Q: Which surface of the Mycolicibacter engbaekii nitroreductase does this nanobody cover?

Target: MTRAVNGVLTRRIRRGGRLLGNTYGLVLTTVGRRTGTLRSTPVSYFPDGDGRWLIVASAAGAPKNPAWFFNLAAHPDKVQIELPDRTVAVRAEQLHGHQRDVAWQQISSTSKLFQRYAQKTDRELPVILLTEQRAAQES

Starting nanobody: QVQLVESGGGLVRTGGSLRLSCAASGSISNIESFKWYRQAPGLQREWIATILSNGYIMYASSVEGRFTGSRENEETVYLYLNNLEPEDTAVYYCEVREFLSTDSYWGQGTQVTVSS

A model of the two together, with the target as the first chain:
């Protein structure tokens, strides 16, 4: 996805607009796995209850996972998501097995676009659960 | 029309401590985050900490355990720099972004110099 397209989609998310396939969007900020620099990209998300969001490392069905997937793997607790009216810290967790299957069924039942992405590639698209991190008041 | 002022920089010996502050003023009503960066001569600007509006704080690995952020109020944050080393010498910058805005506001920076 080009820098110009990311800029347009980021502004759309900040105004409460939908992304391709009428999906909800968030701006995902990760720490570069090697550089330590902040990287931000618009990503479709699927709600999973209070303080929980699902995102898919689809790369539009490309054969390789997107860069942010590897950044999340390296720094799963240094992740920020931006929604239209709030920004929250989250912890990232890749879902596996039954948990992944349930989440994927939910995603694919609501998005024909993500069904198509899965059909374009042999790789199983990673499903990532983002869970809100709250500041610790006591230890 | 937002103004950011960083302060608290100075000259300190290795092992010393400093407290930086970033104060936002003007017509700002809905701050999304305060972010701290630093830039040493000849190097790229480095992210070091994020303080979110809900009080959650994230640190770059390079400073985690030595630097501590805190929030004084909705418009002012601090960064406590402890156990300083010569490699921490840099101009320290604060960035603020409002919700729903694509624009960020930056301060002029405050110089931190750590002598051996």
């Amino acid at each position: 996805m080009t820098r110009a397209v990311n800029g347009v989609l980021t502004r759309r998310i900040r105004r409460g607009g939908r992304l391709l396939g009428n999906t909800y969007g968030l701006v995902l900020t990760t720490v570069g796995r090697r550089t330590g620099t902040l990287r931000s990209t618009p990503v479709s998300y699927f709600p999973d209850g209070d303080g929980r969001w699902l995102i898919v490392a689809s790369a539009a069905g490309a054969p390789k996972n997107p860069a942010w997937f590897f950044n999340l793997a390296a720094h799963p607790d240094k992740v920020q998501i931006e929604l239209p009216d709030r920004t929250v810290a989250v912890r990232a967790e890749q879902l596996h097995g039954h948990q992944r299957d349930v989440a994927w069924q939910q995603i694919s039942s609501t998005s024909k676009l993500f069904q198509r992405y899965a059909q374009k590639t042999d790789r199983e698209l990673p499903v990532i659960l983002l869970t809100e991190q709250r500041a610790a008041q006591e230890s | 029309q937002v103004q950011l002022v960083e302060s608290g920089g100075g000259l300190v010996r290795t092992g010393g401590s400093l407290r930086l502050s970033c104060a936002a003023s003007g017509s700002i009503s809905n701050i999304e985050s305060f972010k701290w960066y630093r830039q040493a001569p000849g190097l790229q600007r480095e992210w070091i900490a994020t303080i979110l509006s809900n009080g959650y704080i994230m640190y770059a690995s390079s400073v985690e355990g030595r630097f501590t952020g805190s929030r004084e109020n909705e418009e002012t944050v601090y960064l406590y720099l402890n156990n300083l080393e010569p490699e921490d010498t840099a101009v320290y910058y604060c960035e603020v972004r409002e919700f729903l805005s694509t624009d960020s506001y930056w301060g002029q920076g405050t110089q931190v110099t750590v002598s051996s």

A: It covers several strands, their adjoining loops and part of a helix. All structures and binding effects here are computed, not measured. Numbering runs sequentially along each chain, without an antibody scheme.

Q: In the binder's CDR2, Y59 makes a backbone hydrogen bond to target K78. What does Y59→R do?

A: It is computed to be unfavorable, with no reliable pose. A positive charge near K78 may be responsible.

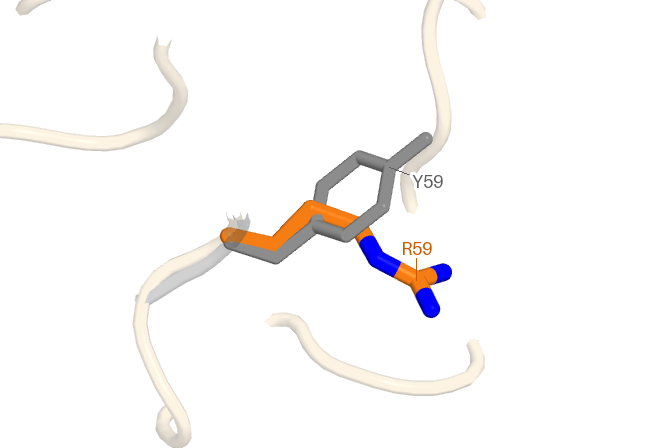
Y59→R on the earlier pose, with the old side chain gray and the new orange; target residues, blue when drawn, are out of range. Throughout, dashed lines are the polar contacts of just the one model drawn; the description keeps to bonds found in a majority of the models.

Q: What about E32→N, Y56→D, I57→V and D103→P together? E32 hydrogen-bonds to target Q80 and T87. Y56 lies against target A89 and Q133 through A135, hydrogen-bonding to Q133. The others lack steady contacts.

A: The combination is computed to be unfavorable, and its placement is uncertain. Losing the ring at 56 may hurt, but no mutation is isolated.

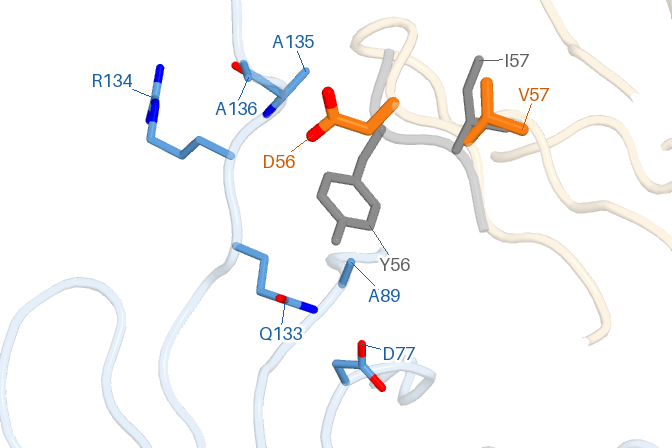
Y56→D and I57→V on the earlier pose, near target A89, Q133 and R134.

Q: And F99→E in CDR3, where the ring rests on target D85, R86 and T87?

A: Computed to be unfavorable, without a dependable pose. Glutamate probably sacrifices packing and brings negative charge near D85.

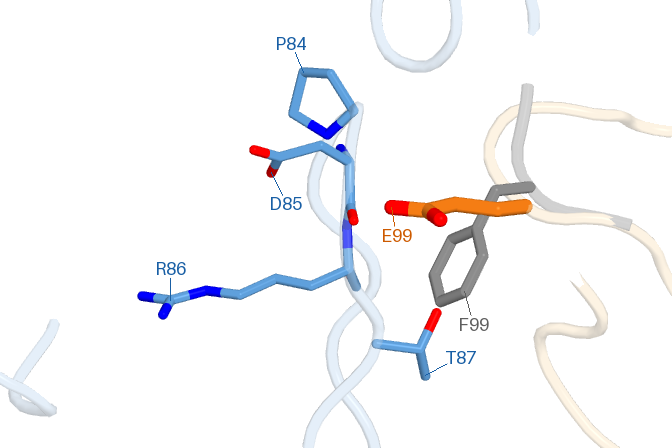
F99→E on the earlier pose, beside target P84 through T87.

Q: D103, also in CDR3, has no lasting target contact. How does D103→P fare alone?

A: This variant is computed to be favorable and becomes the working design. Proline makes no steady contact either, though binder W47 gains target K78 and binder T102 leaves target R11. It may help by stiffening the loop.

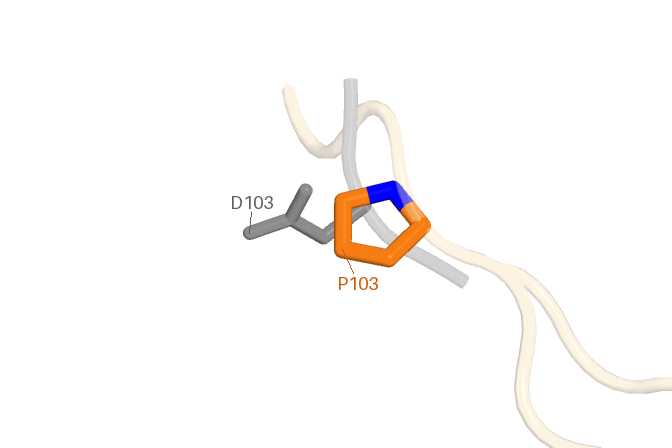
D103→P, with no target residue near enough to draw.

Q: Y56 still touches target A89, Q133 and R134, hydrogen-bonding to Q133. What of Y56→F?

A: It is computed to be strongly unfavorable, and no clear pose emerges. The hydroxyl's bond may matter in this sequence context.

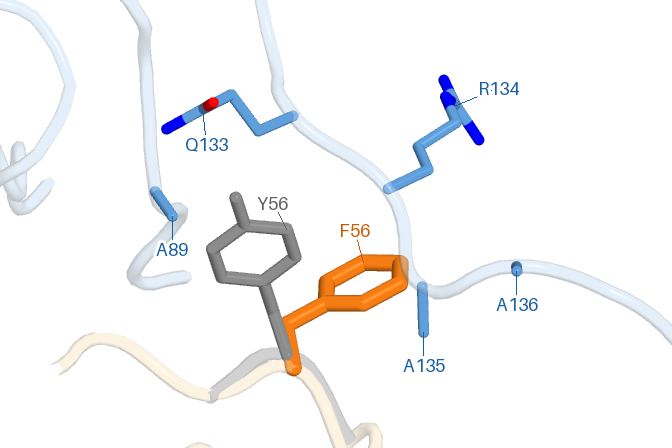
Y56→F on the earlier pose, near target A89, Q133 and R134.

Q: What happens with L52→F in CDR2, where leucine meets target V88 and A89?

A: The mutation is computed to be favorable and is kept. The larger ring also reaches target Q80 and T87, probably covering the strands better. Binder N54 gains a hydrogen bond to the target's Q133 backbone, while binder E32, W47 and R97 lose their links to Q80, K78 and E82, respectively.

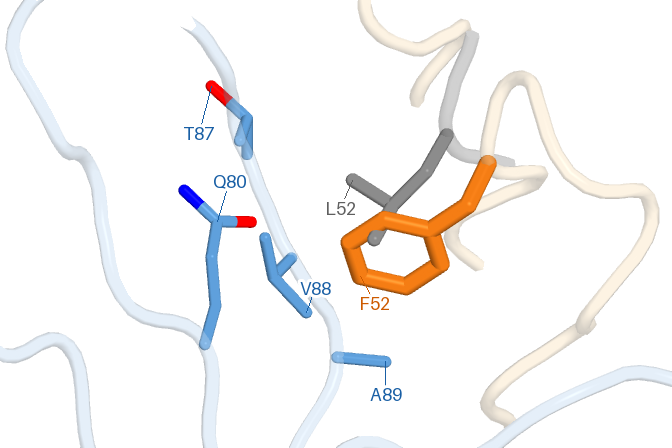
L52→F with target Q80, T87, V88 and A89.

Q: With F52 in place and Y56's contacts unchanged, what does Y56→F do?

A: Again it is computed to be strongly unfavorable, with no trustworthy pose. F52 apparently cannot make up for the missing hydroxyl.

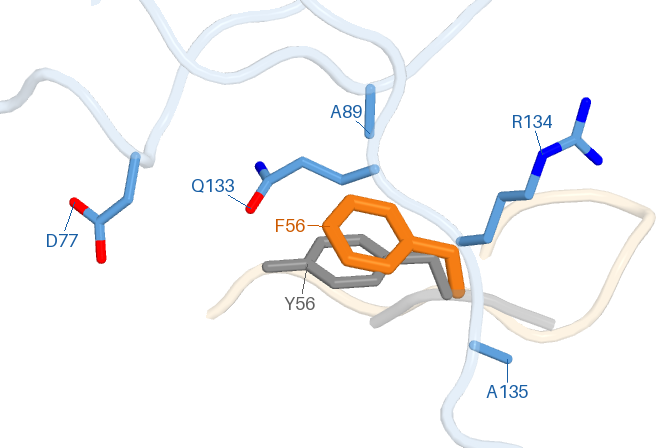
Y56→F on the earlier pose, with target D77, A89 and Q133.

Q: Suppose N30→R, E32→N, Y56→F and S101→G come together. N30 has no steady contact, E32 touches target R86 and bonds to the T87 backbone, Y56 sits as before, and S101 meets target R14.

A: The set is computed to be strongly favorable and carries forward. F56 keeps the ring's packing without the hydrogen bond, while R30, N32 and G101 only graze the target. Binder R97 regains its salt bridge to E82, and binder L100 reaches target T10. Less negative charge near target E82 and D85 may help, but the contacts don't explain why F56 is now tolerated.

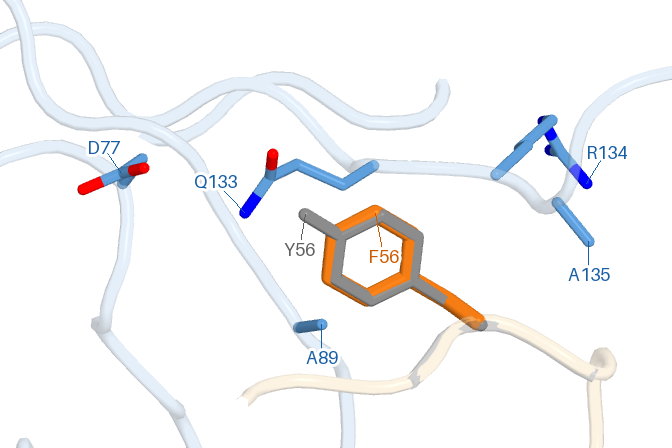
Y56→F beside target A89, Q133 and R134.

Q: L100 in CDR3 touches target T10, I13, R14, V27 and E82. How about L100→Y?

A: Computed to be favorable, it joins the working design. Y100 lies against target V27 and S40 and makes a backbone hydrogen bond to E82. Binder F99 takes over T10 and I13, and binder E98 pairs with R14, though R97 loses its salt bridge. The loop seems to settle into a better fit.

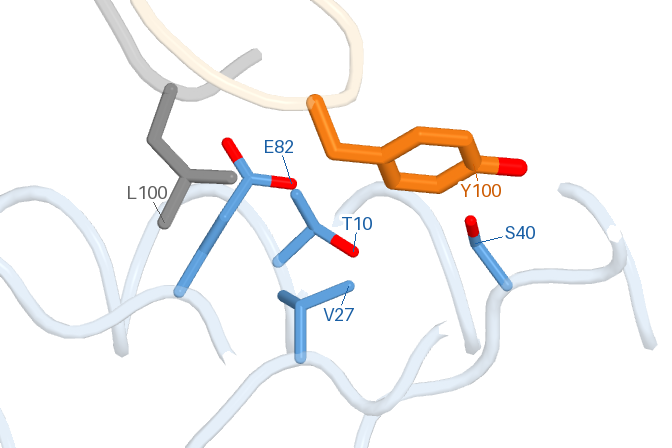
L100→Y, with the old binder on the new pose, near target T10, V27, S40 and E82.

Q: And Y59→L, at the backbone bond to target K78?

A: It is computed to be about neutral, so Y59 stays. The bond persists, presumably because it needs no ring.

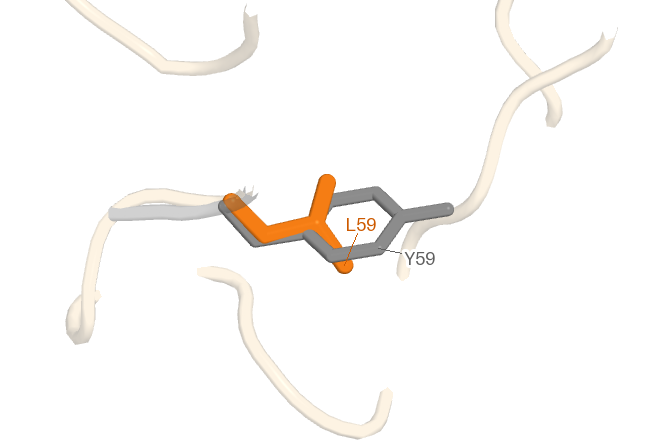
Y59→L, with no target residue in drawing range.

Q: What about N54→S, F56→V, Y59→P and Y100→W? N54 and F56 hold the target's Q133 region, Y59 its K78, and Y100 its V27, S40 and E82.

A: Together they are computed to be strongly unfavorable. The binder shifts, and all four positions lose steady contact. Proline may distort the backbone and valine may be too small, but their effects can't be separated.

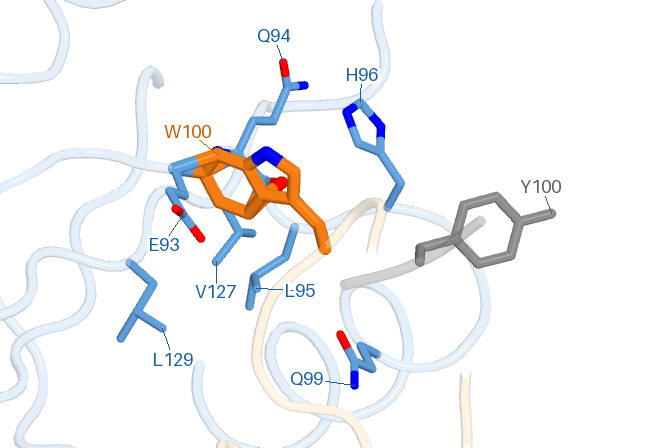
Y100→W, with the old binder on the new pose, near target E93, L95 and H96.

Q: Binder K35 touches target L38 and hydrogen-bonds to Q80. What does K35→R change?

A: The computed effect is roughly neutral, and K35 remains. Arginine keeps Q80 but leaves L38, while binder R97 regains E82, perhaps an even trade.

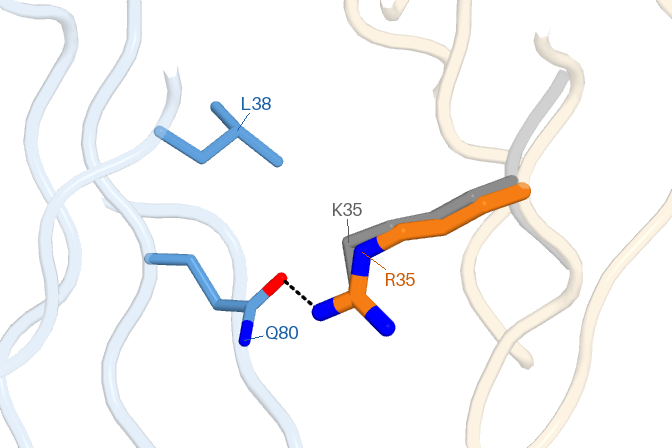
K35→R with target L38 and Q80.

Q: S33 in CDR1 only brushes target T87. What of S33→N?

A: Little change is computed, so it isn't kept. N33 bonds to target Q80 as binder K35 lets go, apparently swapping one partner for another.

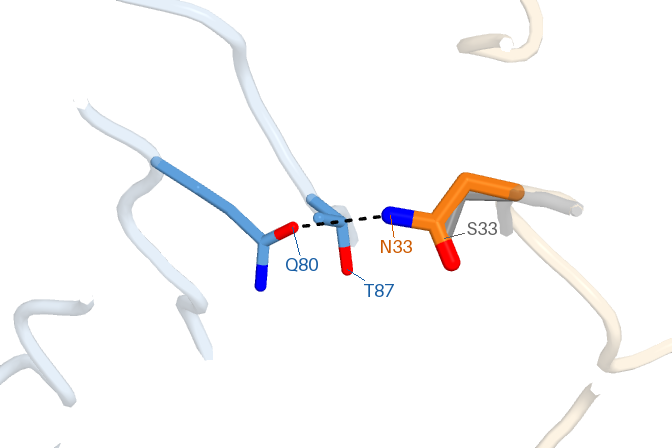
S33→N with target Q80 and T87.

Q: How do N32→E, F56→Y, Y59→M and R97→Y fare? N32 rests on target T87, F56 and Y59 hold their usual partners, and R97 skims target E82.

A: This variant is computed to be unfavorable. E32 and M59 keep the old contacts, Y56 restores the Q133 bond and Y97 meets E82, but binder T102 loses target R14. Added net negative charge near acidic target residues may be the cost, though no mutation is isolated.

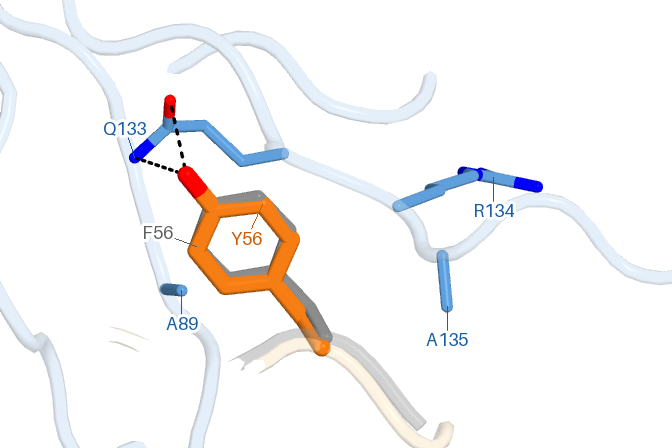
F56→Y with target A89, Q133 and R134.

Q: And G55→S in CDR2, where glycine just reaches target A135?

A: It is computed to be about neutral, and G55 stays. Serine also only brushes A135, probably adding little.

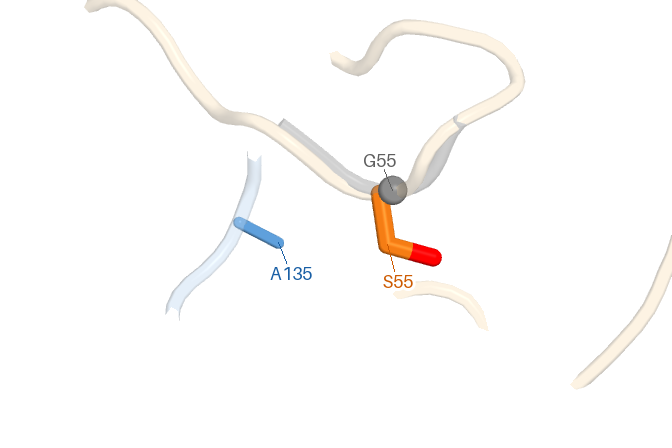
G55→S beside target A135.

Q: Which design comes out best?

A: The one carrying N30→R, E32→N, L52→F, Y56→F, L100→Y, S101→G and D103→P, predicted to be far better than the start: QVQLVESGGGLVRTGGSLRLSCAASGSISRINSFKWYRQAPGLQREWIATIFSNGFIMYASSVEGRFTGSRENEETVYLYLNNLEPEDTAVYYCEVREFYGTPSYWGQGTQVTVSS

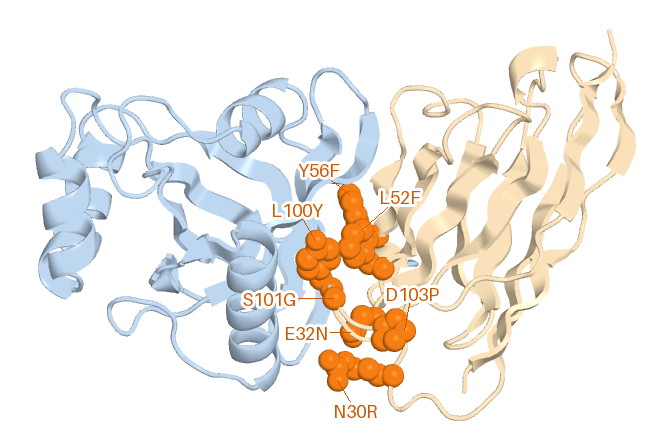
The final complex, target pale blue and binder pale orange, with side chains changed from the start as orange spheres.

Q: What does this target want from a binder?

A: The predictions favor aromatic side chains: F52 over the target's Q80 and T87 through A89, F56 by its Q133 and R134, F99 against its helix, and Y100 on its V27 and S40. Binder W47 and M58 add packing. Polar links join binder K35 to Q80, N54 to Q133, E64 and the Y59 backbone to K78, and E98 to R14.

They disfavor arginine at binder position 59, glutamate at 99 and, less certainly, losing the ring at 56. Phenylalanine there fares well only alongside the mutations at 30, 32 and 101; without them, tyrosine is preferred.